# A minibinder against the psi subunit of DNA polymerase III

The starting design is a 69-residue minibinder that lays its second helix against a helical surface of its target, the psi subunit of DNA polymerase III from Haemophilus influenzae.

Target sequence: MNRRDLLLQEMGISQWELYRPEVLQGSVGISVAENIRLITVSDENISSSPLLADVLLSLNLKKENCLCLNYDQIQHMECKQPIRYWLLSENSDQIDRTLPFCKQAEQVYRSPSWQQFQSNHQAKRALWQQIQQP

Starting binder: SFENDTREELEMKLEIYGEFIKRLSYIISEAEKKGGKPDTPFLLIVYKDSKELLPIDIKFYNEVAKLLN

The two are predicted to dock like this:
Amino acid sequence: MNRRDLLLQEMGISQWELYRPEVLQGSVGISVAENIRLITVSDENISSSPLLADVLLSLNLKKENCLCLNYDQIQHMECKQPIRYWLLSENSDQIDRTLPFCKQAEQVYRSPSWQQFQSNHQAKRALWQQIQQP
Amino acid sequence: SFENDTREELEMKLEIYGEFIKRLSYIISEAEKKGGKPDTPFLLIVYKDSKELLPIDIKFYNEVAKLLN
């Protein structure tokens, strides 16, 4: 593993193997690891937050079951397993434009930005109510 | 205030508040099965917020129901 790969790993991006280099720009999905069950989408880096860990534990998930992406990264992902998606944004148009990229979506949750979610008890309740929907 | 709502709007709101009450009651009931101590700090916040909101939604539900009767 070279230094560039390590830096990409620190950005929360899994190291991607290119099996079709000539089609890299969006025509071929990059597979999500099989143990991922929740994907968060946020323009803020939330991966190290104790609050995220609390939410994961409330879902009976470990941090290795969660992949944290930004709104550019989700556009290049493919998966074969059912995944819950959690989209965090103040911009409802950004969320709506992202829905087509939520492949194999078991459920899709919507919240305000991470900054707002951290301090807003109503946002936390609203997330849990979405999780509890049949 | 609901004074300017049509009957159709009131009926829709009754269903919405009814659903809110159902979902809030479920959250509260599950936490109270655990003695009011849900498993995580996140769920404790959710429980407390739901307890605070439930009587408000019940009040609105009852106000709408009166206007429909």

From helix 2, the binder's Phe42 reaches among the target's Leu51, Asp54, Val55, Ser58, Lys124, Leu127 and Trp128. Further along, Ile45 rests on target His121 and Lys124, Val46 meets Trp128, and Asp49 forms a salt bridge with Arg125. Binder helix 1 contributes Ile27, which also touches Trp128.

All structures and binding effects here are computed estimates that only experiments could confirm. Every mutation is in the binder, and each mutant is compared with its parent, the best design up to that point.

## Along helix 2

What happens when Leu53, on helix 2, becomes Asp? The mutant scores below the parent, which is kept. Leu53 has no lasting contact with the target, and with Asp the binder cannot be placed reliably, so the contacts offer no explanation.

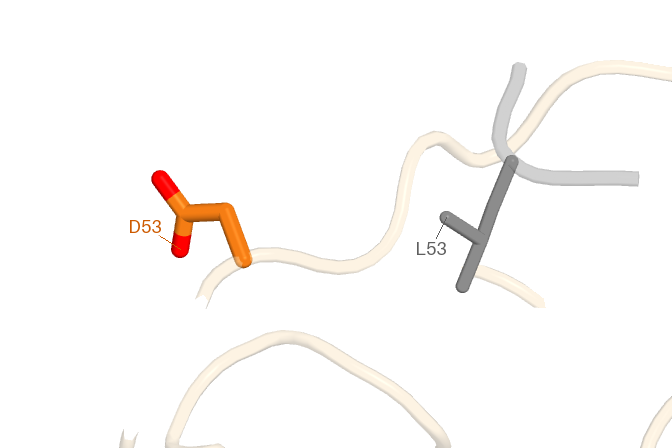
Leu53 to Asp, with the old side chain in gray and the new in orange; target residues, blue in the close-ups, are too distant to appear here. Throughout, dashed lines are the polar contacts of just the one model drawn; some don't hold up in repeat predictions, and the text doesn't count them.

And if Leu43, earlier on that helix, changes to Asp instead? This too is expected to reduce affinity, and the starting design stays. Leu43 has no regular partner on the target, and the mutant's binding position is uncertain, leaving the cause open.

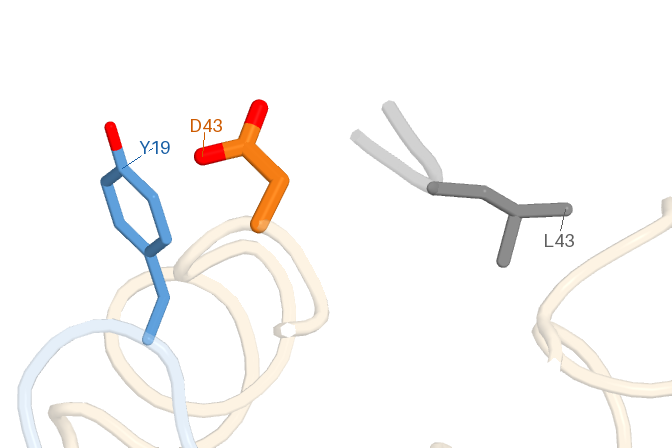
Leu43 to Asp, with the old binder overlaid on the new pose and the target's Tyr19 drawn.

What about Leu43 to Asp and Leu53 to Asp together, along with Ile45 to Met on the same helix? This mutant is predicted to bind far better and becomes the parent. The binder shifts on the target. Its Asp43 now hydrogen-bonds to target Ser58, while its Asp53 makes a hydrogen bond to His121 and a salt bridge with Arg125. Met45 keeps isoleucine's contact with target Lys124 but exchanges His121 for the hydrophobic Leu51.

The binder's Asp49 loses its salt bridge, but helix 1 engages more fully: Arg23 hydrogen-bonds to target Gln129, Leu24 meets Arg125, and Tyr26 lies against Trp128. Each aspartate is unfavorable alone, so their contacts seem to depend on the shifted arrangement. Met45 is never tested separately, and the credit belongs to the combination.

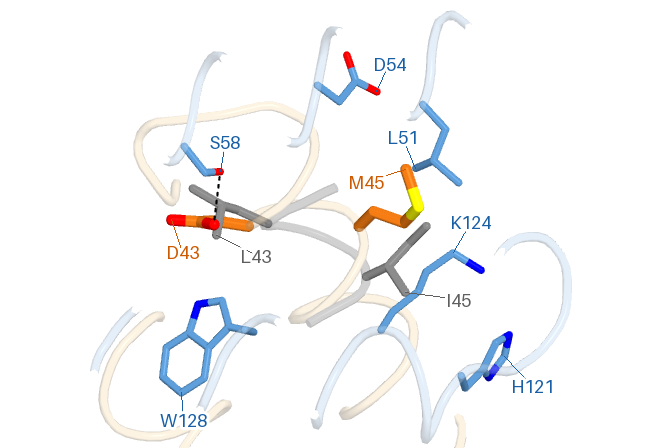
Ile45 to Met and Leu43 to Asp, with target Leu51, Asp54, Ser58, His121, Lys124 and Trp128.

## The two helices and the loop between them

Does trimming Ile27 to Val, on helix 1, make a difference? It scores slightly above the parent and is carried forward. Valine touches target Arg125 and Trp128 just as isoleucine does. Nearby, the binder's Arg23 gains contact with target Arg125 and Ala126, and its Glu30 with Trp128. The smaller side chain may let the helix settle a little differently in this parent.

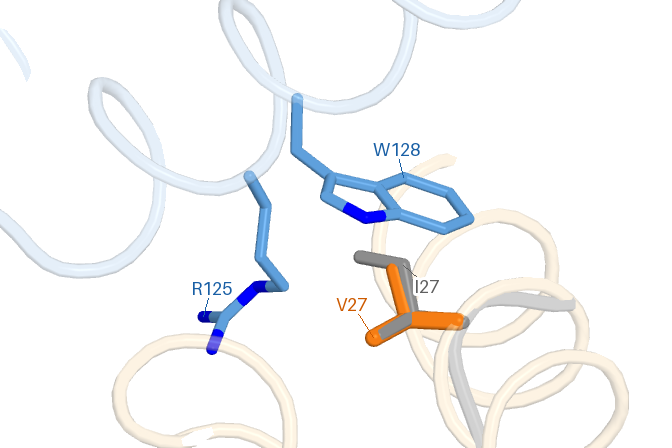
Ile27 to Val beside target Arg125 and Trp128, with the old binder overlaid on the new pose.

How does the binder take Glu15 to Gln and Val27 to Leu on helix 1, plus Asp53 to Gln on helix 2? Predicted binding is far worse, and all three are dropped. No dependable complex emerges. In the parent, Glu15 has no stable target contact, Val27 lies against target Arg125 and Trp128, and Asp53 bonds with His121 and Arg125. Neutral glutamine cannot make a salt bridge, which is a plausible cause, though the mutations are not separated.

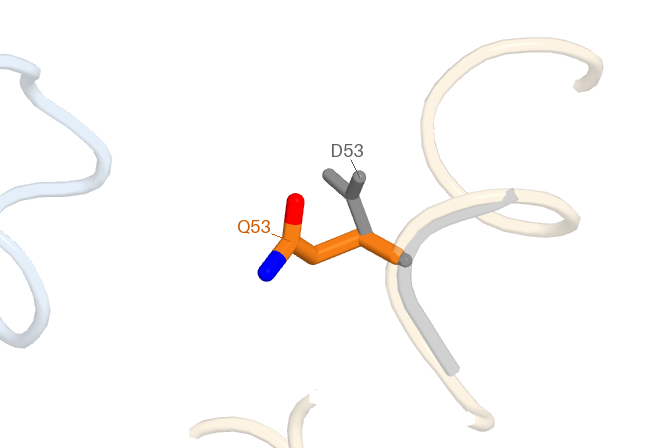
Asp53 to Gln in an overlay of old and new binders, with no target residue near enough to draw.

What does Thr40 to His do in the loop? It is expected to reduce affinity sharply, so threonine stays. Thr40 sits against target Ser58 and hydrogen-bonds to it, whereas the histidine mutant has no clear placement. The bulky ring may not fit where the loop approaches the target.

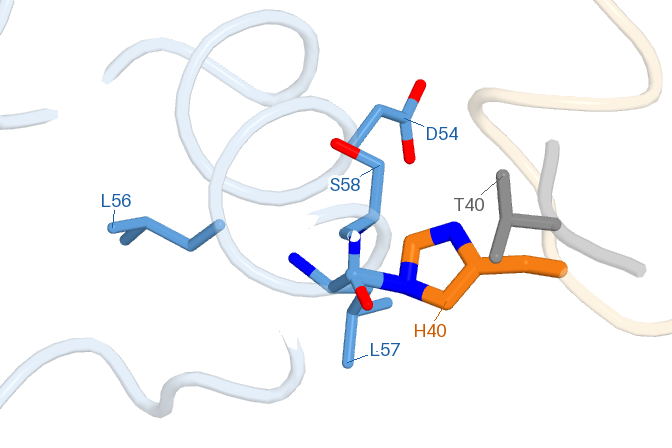
Thr40 to His, with target Asp54, Leu56, Leu57 and Ser58.

Suppose Phe20, on helix 1, becomes Arg: what follows? The mutant scores far below the parent and is set aside. Phe20 rests on target Gln122, while the arginine version cannot be positioned with confidence. A flexible, charged side chain is probably a poor substitute for the ring, especially against a target helix that already carries Lys124 and Arg125.

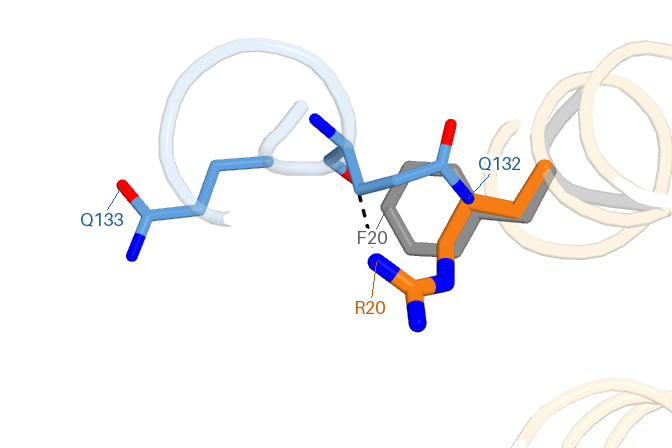
Phe20 to Arg in overlay, with target Gln132 and Gln133.

What of its neighbor, Glu19, changed to Tyr? This is predicted to bind far worse, and the parent stands. Glu19 makes no consistent target contact and the mutant's docking is unresolved, so the contacts do not account for the loss.

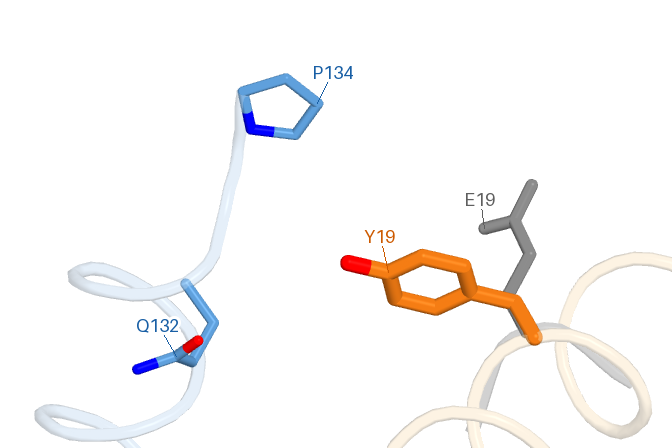
Glu19 to Tyr in overlay, with target Gln132 and Pro134.

Back on helix 2, how does Val46 to Ala fare? It scores far below the parent, which keeps its valine. Val46 nestles among target Lys124, Arg125 and Trp128, whose long carbon chains and aromatic ring suit a hydrophobic partner. The alanine mutant yields no trustworthy complex, and its lone methyl group likely leaves that space underfilled.

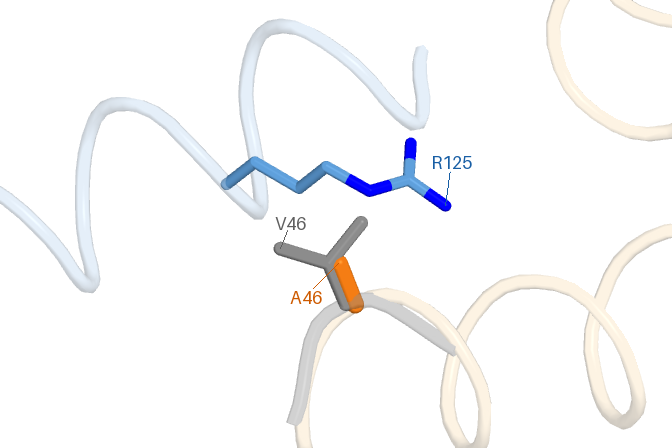
Val46 to Ala in overlay, with target Arg125.

What comes of lengthening Asp53 to Glu, further along helix 2? A large reduction in affinity is expected, and aspartate is retained. Asp53 lies against target His121 and Arg125, hydrogen-bonding to the first and pairing its charge with the second. With glutamate, the binder's position becomes uncertain. Since the charge is unchanged, the result suggests that reach and geometry matter here.

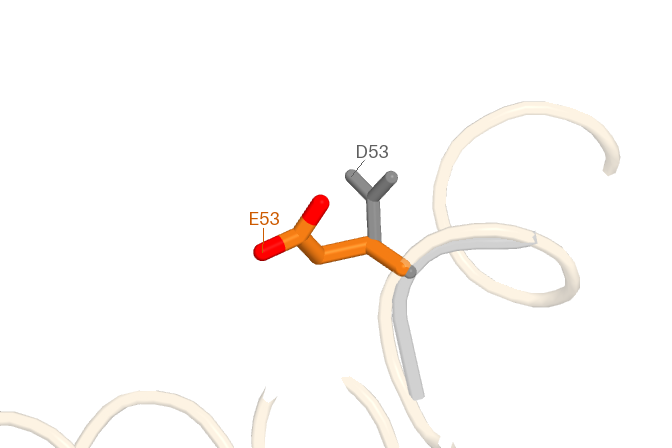
Asp53 to Glu in overlay, with no target residue within drawing distance.

How about Glu9 to Tyr and Phe20 to Trp on helix 1, with Pro41 to Tyr at the start of helix 2? The trio is predicted to bind far worse and is not kept. In the parent, Glu9 has no regular target partner, Phe20 touches target Gln122, and Pro41 sits on Asp54 and Leu57. Larger rings could crowd those contacts, but with no reliable model of the mutant complex and no separate tests, the blame cannot be assigned.

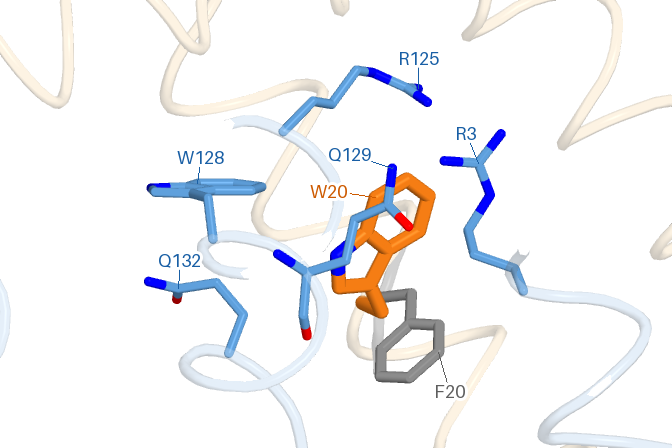
Phe20 to Trp in overlay, with target Arg3, Arg125, Trp128, Gln129 and Gln132.

What if Arg23 to Thr on helix 1 is combined with Met45 to His and Asp53 to Thr on helix 2? This mutant scores far below the parent and goes no further. All three original residues touch the target: Arg23 at Arg125, Ala126 and Gln129, Met45 at Leu51 and Lys124, and Asp53 at His121 and Arg125. The mutant finds no convincing fit. Losing the acid or the hydrophobic methionine could contribute, as could shortening residue 23.

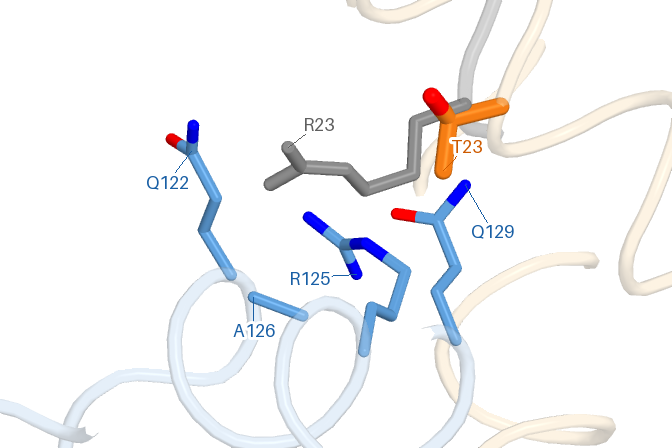
Arg23 to Thr, with target Gln122, Arg125, Ala126 and Gln129.

## The face of helix 1

Does it matter if Ile16, on helix 1, becomes Asn? The mutation is expected to reduce affinity greatly, so the parent is unchanged. Ile16 has no persistent target contact, and the mutant cannot be docked with any certainty. The contacts are silent on the cause, although a polar residue here might disturb the binder's own hydrophobic packing.

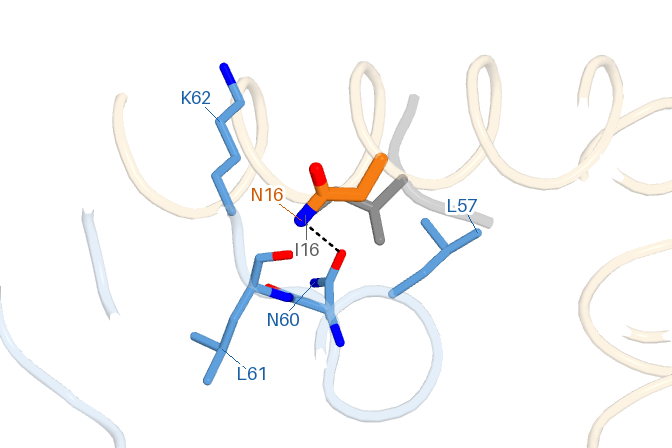
Ile16 to Asn in overlay, with target Leu57, Asn60, Leu61 and Lys62.

Two turns along the helix, what does Leu24 to Met bring? The mutant scores far above the parent and takes its place. Both side chains lie against target Arg125. The binder's Asp53 loses its close packing with target His121 and Arg125 but keeps its polar bonds to them. No new contact explains so large a gain; perhaps unbranched methionine conforms better to the arginine's long side chain.

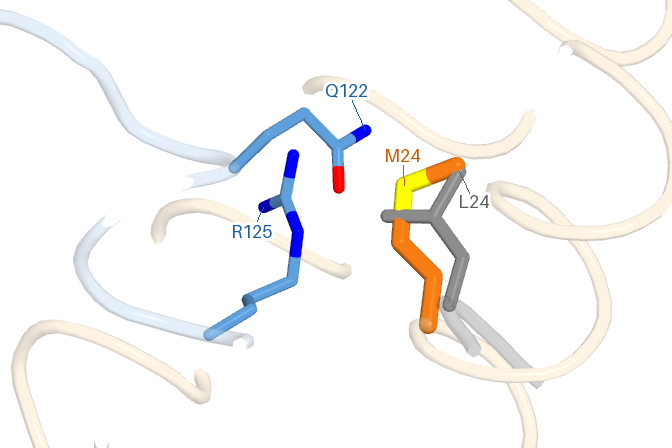
Leu24 to Met, with target Gln122 and Arg125.

With Met24 in place, what happens if nearby Val27 returns to Ile? Predicted binding is about the same, and valine stays. Either residue touches target Arg125 and Trp128. Valine's earlier slight edge is absent in this parent, so a small preference need not survive changes around it.

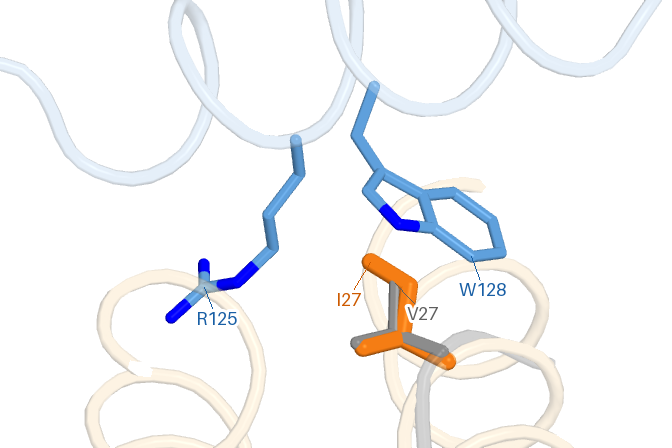
Val27 to Ile, with target Arg125 and Trp128.

What is the effect of changing Arg23 to Leu on the same face? It is expected to enhance affinity, and this mutant becomes the parent. Arginine lies along target Arg125 and Ala126 and hydrogen-bonds to Gln129. Leucine gives up that bond and the Ala126 contact, resting against Arg125 and Gln129. Removing a positive charge beside the target's Arg125 may be worth more than the lost hydrogen bond.

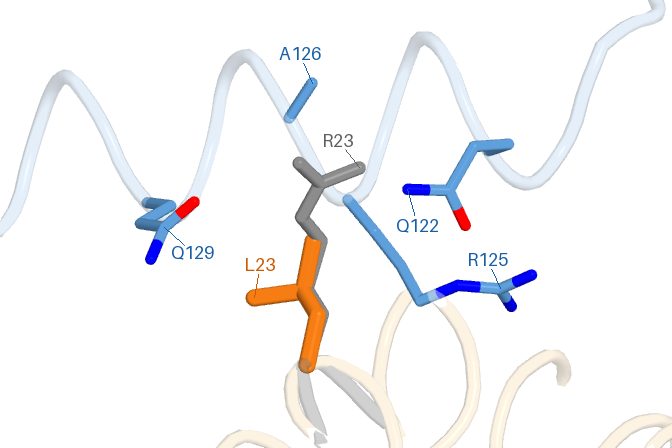
Arg23 to Leu, with target Gln122, Arg125, Ala126 and Gln129.

## The loop leading into helix 2

How does the loop respond to Thr40 to Ser? The mutant scores about level with the parent, which is retained. Serine preserves threonine's contacts with target Leu57 and Ser58, including the hydrogen bond to Ser58, and the binder's Asp43 picks up a contact with target Trp128. Threonine's methyl group appears to add little.

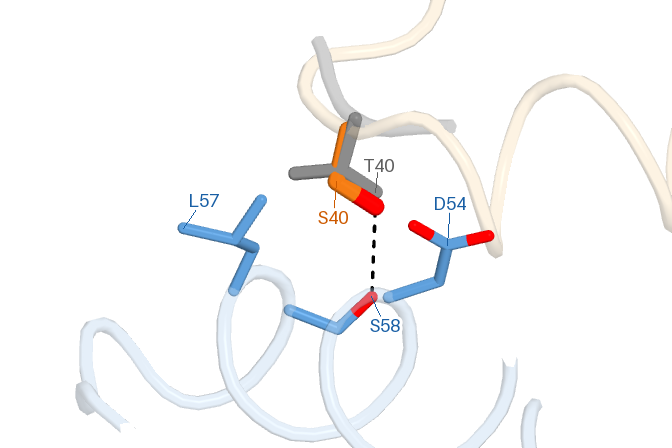
Thr40 to Ser, with target Asp54, Leu57 and Ser58.

And Thr40 to Asn? Expected affinity is essentially unchanged, so threonine is kept. Asparagine still touches target Leu57 and Ser58, but neither it nor the binder's Asp43 hydrogen-bonds to Ser58, which now meets the binder's Phe42. Those bonds seem dispensable or compensated. Taken with serine and histidine, this suggests that compact size matters more at position 40 than a particular bond.

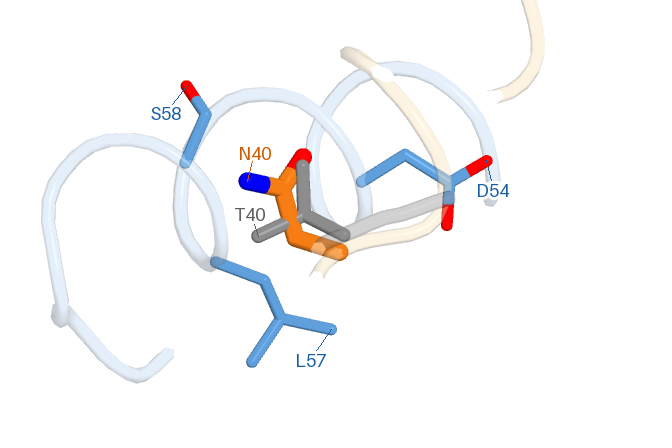
Thr40 to Asn, with target Asp54, Leu57 and Ser58.

## The whole interface

The best design overall carries Arg23 to Leu, Leu24 to Met, Ile27 to Val, Leu43 to Asp, Ile45 to Met and Leu53 to Asp. It is predicted to bind far better than the start, and its interface is modelled with confidence.

Final binder: SFENDTREELEMKLEIYGEFIKLMSYVISEAEKKGGKPDTPFDLMVYKDSKEDLPIDIKFYNEVAKLLN

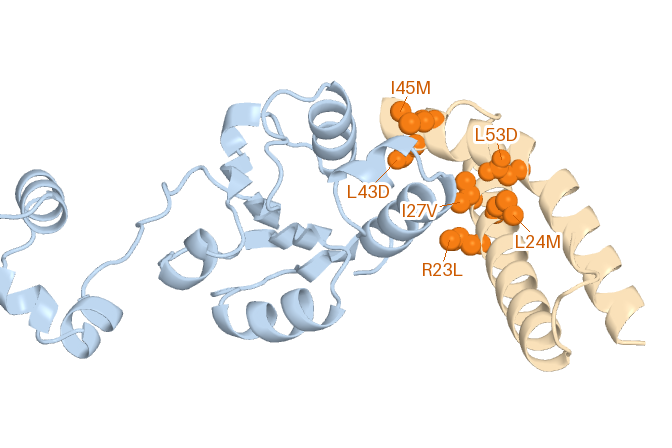
The final complex, with the target in pale blue, the binder in pale orange and side chains that differ from the start as orange spheres.

So what does this target want from a binder? The predictions favor hydrophobic coverage of its Trp128 and the carbon chains of its Lys124 and Arg125. Binder helix 2 supplies Phe42, Met45 and Val46, with Phe42, never varied, also reaching target Val55, Phe117 and Leu127. Helix 1 does best with Phe at 20, Leu at 23, Met at 24 and Val or Ile at 27, while its Tyr26 and Glu30 add contact with Trp128.

Around that center, the predictions favor short polar side chains. The binder's Asp53 pairs with target His121 and Arg125, supported by its Asp49 on the histidine and its Ser50 on the arginine. At the other end, binder Asp43 and a compact Thr, Ser or Asn at 40 lie by target Ser58. The aspartates at 43 and 53 are favored as a set with Met45, rather than singly.

The changes to avoid, by these predictions, are shrinking Val46 to Ala, lengthening Asp53, and putting His at 40 or Arg at 20. Residues without steady target contacts also call for care, since Asn at 16 and Tyr at 19 are each expected to reduce affinity greatly.